Fitting a helical minibinder to a SHOCT domain-containing protein

How can a small protein cover a surface where oily side chains lie among charged ones? It must shield the nonpolar groups from water without burying charges that have no partner. A largely helical site on a SHOCT domain-containing protein from Loigolactobacillus poses this problem for an 82-residue minibinder.

Target sequence: MEIKVKKPNAVKLTLDDHDLLVAHSVKHGLKRTVESVLIPRTALIGMEMHQPTEDDDGHFQVTYQLDKKSAEQIAEFWFSTSDAPFVLELKQILEQQIDKNSEWGEDDFVANGQLIMEYLEMRKKGLLTNEEFEAKKREILRLD

Starting binder: SEAERRRLESDVRQLREQIGLLRRNMPGSYAADVERAARDLDGVKDARNLADMRERVHNVGKASALLIVRLSAIQDAELARQ

Backbone model:
């Protein structure tokens, strides 16, 4: 998906299967440049959104961490009422991603990944139906 | 402790299997993510102590698990279209 925000400041948001790209158009004197950050979807740990009002622009912010040794980082942008429906759609997608990133708990990513992998192989071999696999996957993800 | 080291070594073996599955099944658009996880797994042998090893295994485990969840979602969507 792609969102082009023009007001209050120009920003382009691109979300594909892997990454969120936040690209700001920034003025340096007489030149315009694009300053962007590429955020892996798996690195997202939080987000915040405030809707625009008559007096204030909307605000959108994500928090991400590339690994546990890195500082938490922020990417943000402001948006107008005309863009609010598109930014809300982005919010809903990113909330699901952040929930998935957090469902696993810190203690047992390896074991939970192993279980899902084994159930995927069982479904491929016909030992599980699609409904049975979804039930097992939902159980594993909720234990996180 | 020796027990924790054995558990971490078992985790490394499981992660090799998980990354193997990901290499075989993920769309090419995920190849960079899969190869980064593979490189980070190879880096576990360079851990300076048990705590460093645990952290490296944890980080690879998180990356691998999230990629496997994404693979499952891709495959679910493909099956729903059939």
């Amino acid at each position: 998906m792609e969102i082009k925000v023009k007001k209050p400041n120009a920003v382009k948001l691109t979300l594909d299967d892997h990454d969120l790209l936040v690209a700001h158009s920034v003025k340096h004197g007489l030149k315009r440049t694009v300053e962007s950050v590429l955020i892996p979807r798996t690195a997202l740990i939080g987000m915040e959104m405030h809707q625009p009002t008559e007096d204030d622009d909307g605000h959108f912010q994500v928090t991400y961490q590339l690994d546990k040794k890195s500082a938490e980082q922020i990417a943000e942008f402001w948006f107008s009422t005309s863009d609010a429906p598109f930014v809300l759609e982005l919010k809903q997608i990113l909330e699901q991603q952040i929930d998935k990133n957090s469902e696993w708990g810190e203690d047992d990513f390896v074991a939970n990944g192993q279980l899902i992998m084994e159930y995927l192989e069982m479904r491929k071999k016909g030992l599980l139906t699609n409904e049975e696999f979804e039930a097992k996957k939902r159980e594993i993800l909720r234990l996180d | 402790s020796e027990a924790e080291r054995r558990r971490l070594e078992s985790d490394v073996r499981q992660l090799r299997e998980q990354i193997g599955l990901l290499r075989r099944n993920m769309p090419g658009s995920y190849a960079a993510d899969v190869e980064r996880a593979a490189r980070d797994l190879d880096g576990v042998k360079d851990a300076r102590n048990l705590a460093d090893m645990r952290e490296r295994v944890h980080n690879v485990g998180k990356a691998s698990a999230l990629l496997i969840v994404r693979l499952s979602a891709i495959q679910d969507a493909e099956l729903a279209r059939q």

Every structure and binding effect described here is computed, not measured. Mutations are always in the binder, and each variant is made from and compared with the parent sequence, the best design so far. At the outset, binder helices 1 and 3 form the interface.

Would you expect Leu15→Tyr + Leu66→Val to destabilise the complex? Binder Leu15, in helix 1, rests against target Val110, while binder Leu66, in helix 3, grazes target Thr42. Yes, the complex is likely destabilised, and severely. No reliable bound arrangement emerges. Tyrosine may be too bulky beside Val110, but either mutation could be responsible.

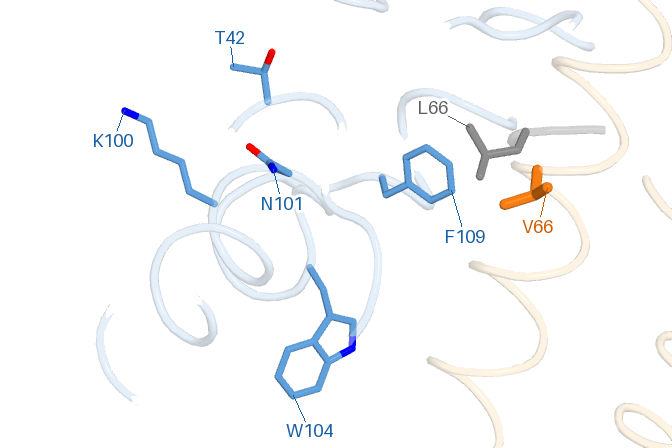
Leu66→Val near target Thr42, Trp104 and Phe109, with the old side chain gray, the new one orange and target residues blue. These views use one predicted model apiece and draw its polar contacts as dashes; the text follows the consensus of the predictions, so the two can differ.

Is it true that Asn25→Thr + His58→Tyr would leave binding unaffected? Asn25 in helix 1 has no lasting target partner, and His58 in helix 3 touches target Lys68 and Phe109. Yes, predicted binding is essentially unaffected. Tyrosine keeps both neighbours and adds target Glu106, so one ring seems to stand in for the other. The parent sequence stays.

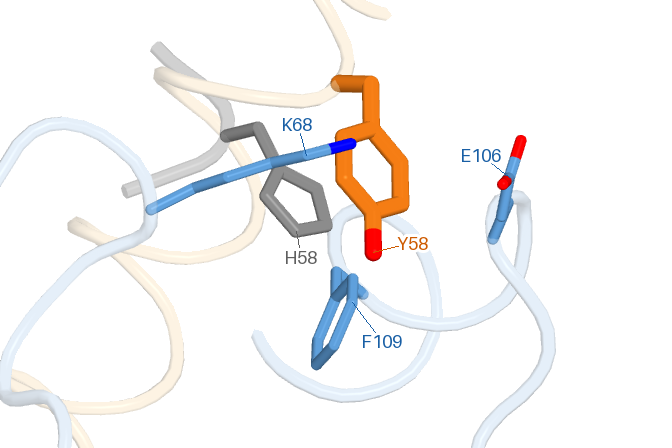
His58→Tyr beside target Lys68, Glu106 and Phe109.

Gly61 in helix 3 just brushes target Phe109 and Val110. Relative to the parent sequence, is the Gly61→Asn variant a tighter or a looser binder? Much looser, by prediction, and it cannot be placed on the target with confidence. Glycine has no side chain, and this parent may have trouble accommodating one here.

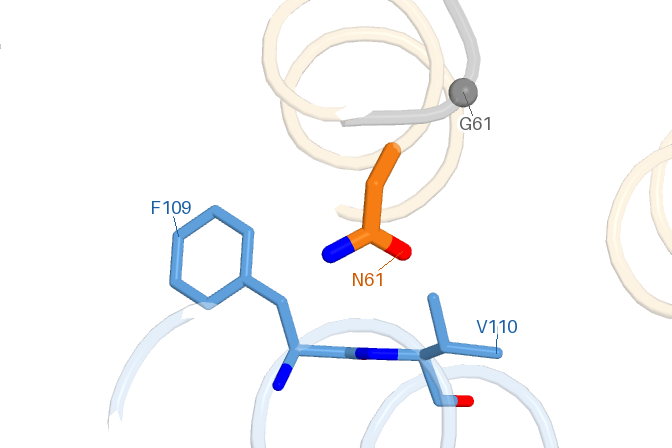
Gly61→Asn beside target Phe109 and Val110.

Would you expect Tyr30→Arg + Gly61→Phe to destabilise the complex? Tyr30 in helix 2 makes no regular target contact, and Gly61 faces target Phe109 and Val110. Yes, a large loss of stability is predicted, with no dependable bound structure. Crowding at position 61 would fit the asparagine result, although the arginine's effect is not separated out.

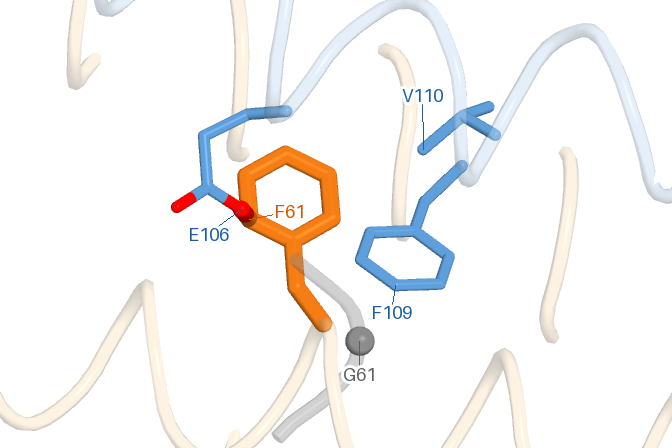
Gly61→Phe near target Glu106, Phe109 and Val110.

Lys62 in helix 3 lies against target Phe109. Would Lys62→Phe leave binding unaffected? Yes, computed binding hardly changes. The ring keeps Phe109 and reaches the target loop from Gln65 to Lys68, but binder His58 and Ala65 lose touch with Phe109. Gains and losses may cancel, and the mutation is not kept.

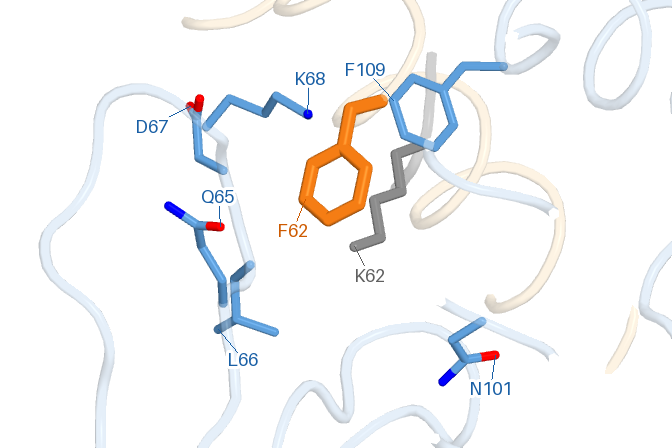
Lys62→Phe with target Gln65, Leu66, Asp67, Lys68 and Phe109.

Is the Leu21→Phe + Asp40→Arg variant tighter or looser than the parent sequence? Leu21 in helix 1 meets target Met117, while Asp40 in helix 2 has no consistent partner. It is predicted to be tighter, and becomes the parent sequence. Phe21 spreads across target Met117, Leu120 and Glu121, whereas Arg40 makes no lasting contact. Broader nonpolar coverage is a plausible cause, though the charge reversal may also help.

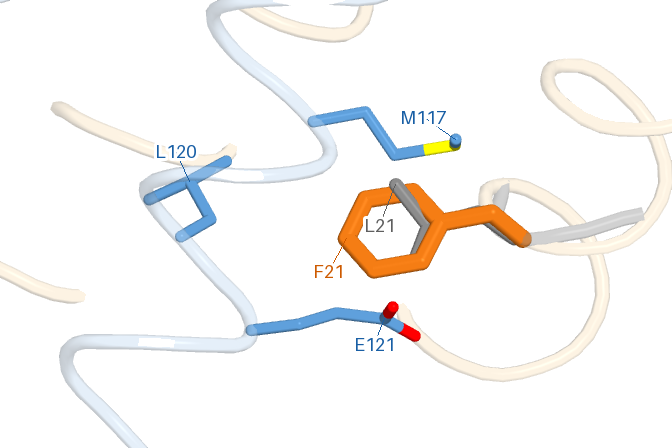
Leu21→Phe against target Met117, Leu120 and Glu121, with the old binder laid onto the new pose.

Would you expect Ala31→Leu, at a helix 2 position that does not engage the target, to destabilise the complex? No, stability likely stays the same. Leucine finds no partner either, so its extra carbons presumably add nothing to the interface. Alanine is retained.

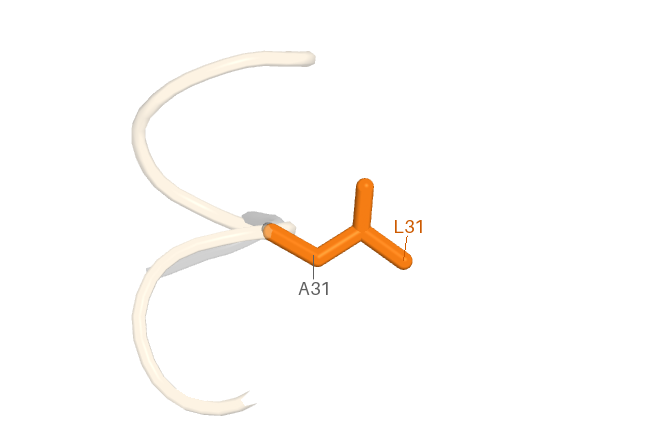
Ala31→Leu, with the old binder laid onto the new pose and no target residue close enough to draw.

Is it true that Phe21→Ser + Asp33→Tyr would leave binding unaffected? Phe21 covers target Met117, Leu120 and Glu121, and Asp33 in helix 2 has no settled contact. No, predicted binding drops sharply, and the binder's placement becomes uncertain. Small, polar serine probably cannot replace the ring's nonpolar surface, though the tyrosine may share the blame.

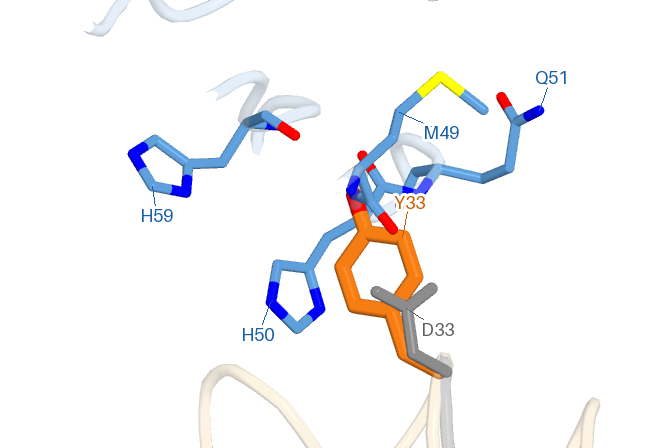
Asp33→Tyr near target Met49, His50, Gln51 and His59, with the variant laid onto the earlier design's pose.

Does Phe21→Val + Gly61→Ile give a tighter or a looser binder? It replaces the ring over target Met117 and Leu120 and the glycine beside target Phe109 and Val110. The prediction is far looser, with no trustworthy complex to inspect. Valine may reach too little and isoleucine too far, and both branch near the backbone, which helices tend to disfavor.

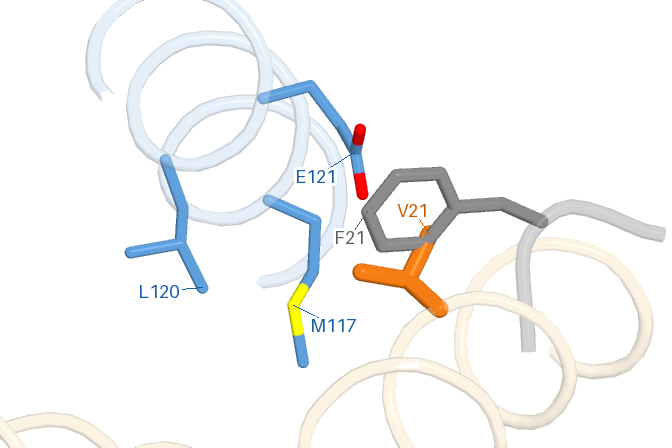
Phe21→Val beside target Met117, Leu120 and Glu121.

Binder Leu67 belongs to helix 3 but has no sustained contact with the target. Should Leu67→Phe destabilise the complex? No, stability is likely unchanged, and the parent sequence stands. Phenylalanine also goes unpartnered, suggesting that a place on an interface helix is not enough to make a larger side chain useful.

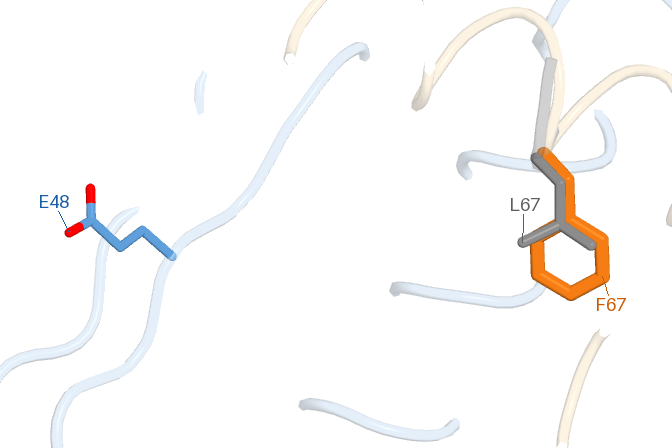
Leu67→Phe with target Glu48.

Would Leu15→Ala + Arg24→Leu + Tyr30→Arg leave binding unaffected? In helix 1, Leu15 sits on target Val110 and Arg24 skims target Glu121, while Tyr30 has no regular partner. No, binding is predicted to drop. The binder shifts, Ala15 scarcely reaches Val110, and binder Gln14 loses it. Neither Leu24 nor Arg30 engages the target. Thinner coverage of Val110 is a reasonable, unproven explanation.

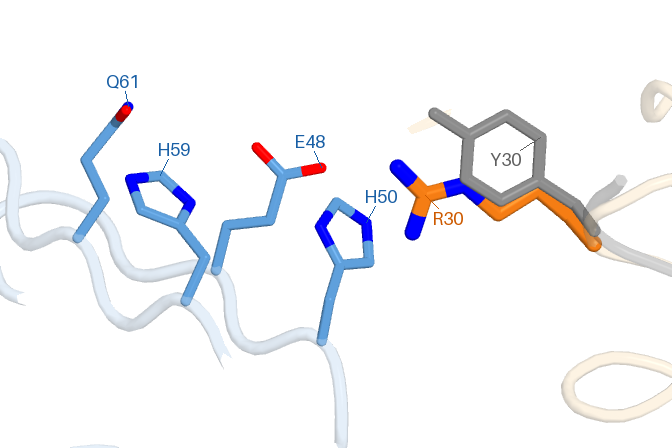
Tyr30→Arg near target Glu48, His50, His59 and Gln61.

In the current parent sequence, Ala65 of helix 3 touches target Trp104. Is the Ala65→Phe variant tighter or looser? Tighter, as computed, and it is carried forward. The ring contacts target Thr42, Trp104, Phe109, Asn112 and Leu141, apparently filling a largely nonpolar hollow that alanine leaves open. The binder also shifts, so that its Arg40 forms a salt bridge with target Asp67 and its Leu66 meets the target's own Leu66.

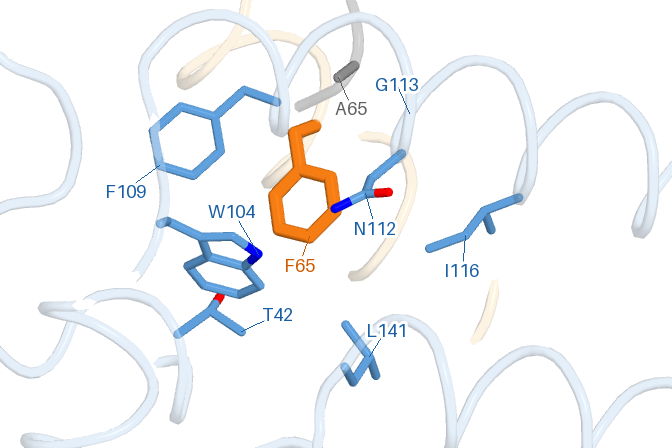
Ala65→Phe among target Thr42, Trp104, Phe109, Asn112 and Leu141.

Would you expect Gly61→Asn to destabilise this new complex, where the glycine still lightly touches target Phe109 and Val110? Yes, it is likely destabilised, though the penalty is smaller than before. Asn61 hydrogen bonds to the backbone and side chain of target Glu106 and leans on Val110, while binder Arg40 approaches the similarly charged target Lys69. Here the new bonds may not repay the cost of fitting in a polar group and stripping away its water.

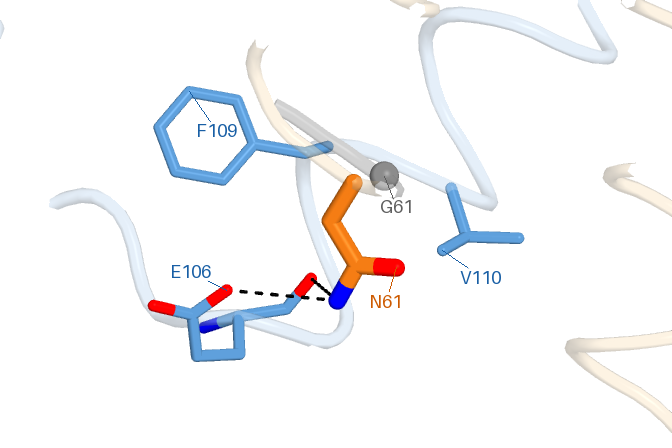
Gly61→Asn with target Glu106, Phe109 and Val110.

Is binding unaffected by Leu15→Trp + Asn59→Asp + Ser72→Trp? Leu15 contacts target Val110. In helix 3, Asn59 lies against target Lys68 and Lys69, and Ser72 touches target Leu120 and hydrogen bonds to target Lys137. No, predicted binding falls steeply. Yet Trp15 adds target Phe109, Asp59 pairs with Lys69, and Trp72 spans a patch including target Ile116, Phe133 and Leu141. The lost Lys137 hydrogen bond, repulsion between Asp59 and target Asp67, or the separation of binder Phe65 from Leu141 could outweigh these gains.

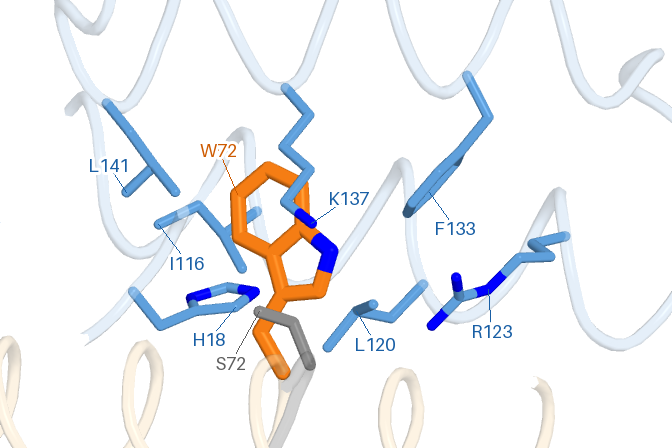
Ser72→Trp among target His18, Ile116, Leu120, Phe133, Lys137 and Leu141.

Is the Gln14→Lys + Arg24→Asn + Arg40→Gln variant a tighter or a looser binder? Gln14 in helix 1 touches target Val110 and Gln114, while Arg24 and Arg40 form salt bridges with target Glu121 and Asp67, respectively. Neither; predicted affinity about matches the parent sequence, which stays. Lys14 keeps the same neighbours. Both bridges disappear, but binder Arg54 forms one with target Glu106, so the originals may be either weak or compensated for.

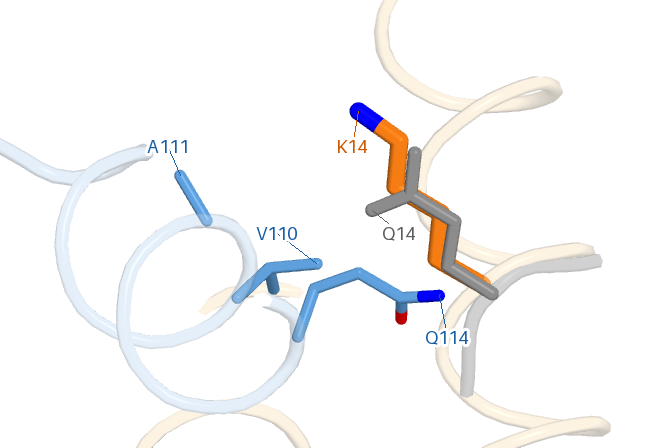
Gln14→Lys beside target Val110, Ala111 and Gln114.

Would you expect Glu17→Tyr + Lys62→Tyr + Ser72→Arg to destabilise the complex? Glu17 in helix 1 hydrogen bonds to target Gln114, Lys62 meets target Phe109, and Ser72 engages target Leu120 and Lys137. Yes, it is likely destabilised a great deal. Tyr17 trades Gln114 for target Met117 and Glu121, and Tyr62 reaches the loop around target Asp67. Arg72 lacks the hydrogen bond to Lys137, binder Asp76 loses its bridge to that lysine, and binder Phe65 and Val69 leave target Leu141. A long cation near Lys137 is a plausible culprit, but it is not tested alone.

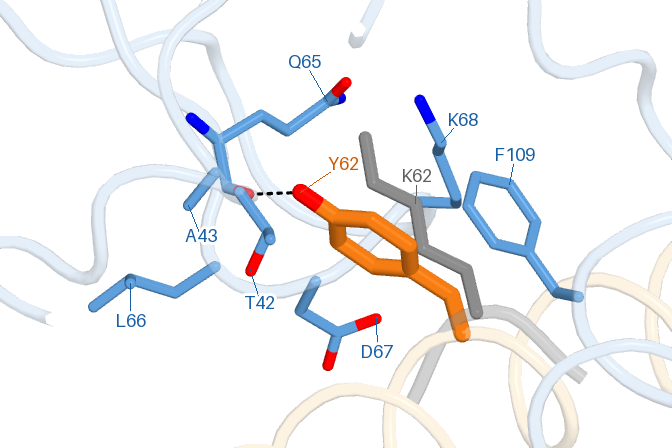
Lys62→Tyr with target Gln65, Leu66, Asp67, Lys68 and Phe109.

Is it true that Gly61→Asn + Ala63→Val + Leu79→Ile, all in helix 3, would leave binding unaffected? Gly61 grazes target Phe109 and Val110, Ala63 has no persistent partner, and Leu79 rests on target Arg123. No, predicted binding rises, and all three mutations are kept. Asn61 again hydrogen bonds to target Glu106, Val63 reaches target Asp67, Ile79 adds target Asn130, and binder Leu66 gains target Pro40. Since Asn61 alone is unfavorable in the same parent, one or both companions appear to tip the balance. These modest contacts do not fully explain the reversal.

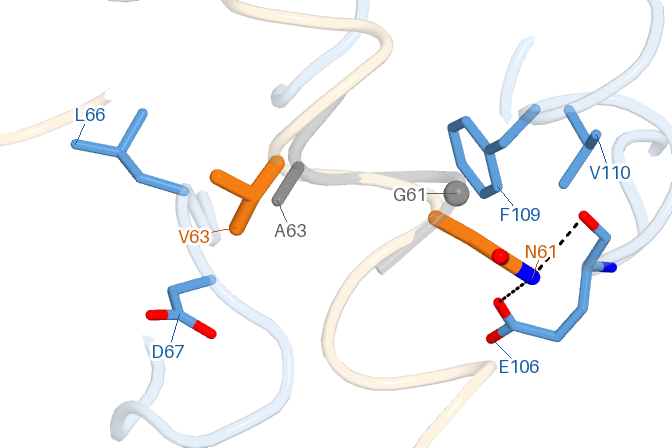
Gly61→Asn + Ala63→Val near target Leu66, Asp67, Glu106, Phe109 and Val110.

This variant is the best overall, combining Leu21→Phe + Asp40→Arg + Gly61→Asn + Ala63→Val + Ala65→Phe + Leu79→Ile. Its interface is modelled with confidence, and it is predicted to bind far better than the starting design.

Final binder: SEAERRRLESDVRQLREQIGFLRRNMPGSYAADVERAARRLDGVKDARNLADMRERVHNVNKVSFLLIVRLSAIQDAEIARQ

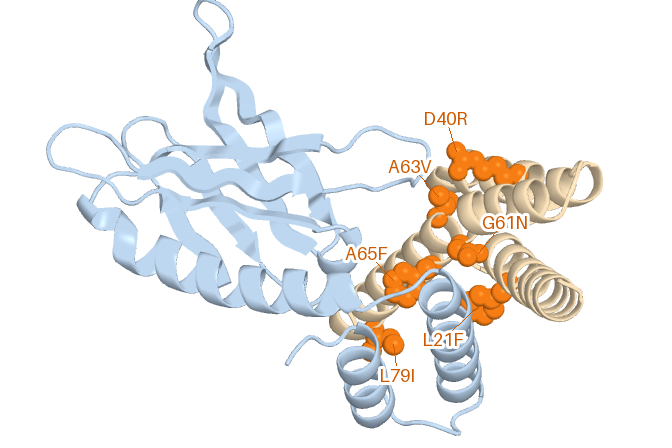
The whole final complex, with the target pale blue, the binder pale orange and side chains that differ from the start as orange spheres.

Against this target, the predictions favor aromatic rings at particular binder positions. The clearest case is Phe65, beside target Trp104, Phe109 and Leu141. Phe21 over target Met117 and Leu120 also looks favorable, although it is never changed alone. Medium-sized aliphatic side chains complete the nonpolar face, with binder Leu15, Ile68 and Val69 against target Val110, Ile116 and Leu141, respectively.

Around that face, the favored design keeps polar links from binder Glu17 and Gln18 to target Gln114, from binder Ser72 to target Lys137, and from binder Asp76 to target Arg123 and Lys137. Binder position 61 fares best as glycine, or as asparagine accompanied by Val63 and Ile79.

The predictions discourage bulky residues at binder positions 61 and 72, small ones at 21, and either alanine or a large ring at 15, though this evidence comes from combined mutations. Enlarging the unengaged positions 31 and 67 brings no expected benefit, nor do the rings tried at 58 and 62. Added contacts seem to help most when the central nonpolar fit and its neighbouring hydrogen bonds survive.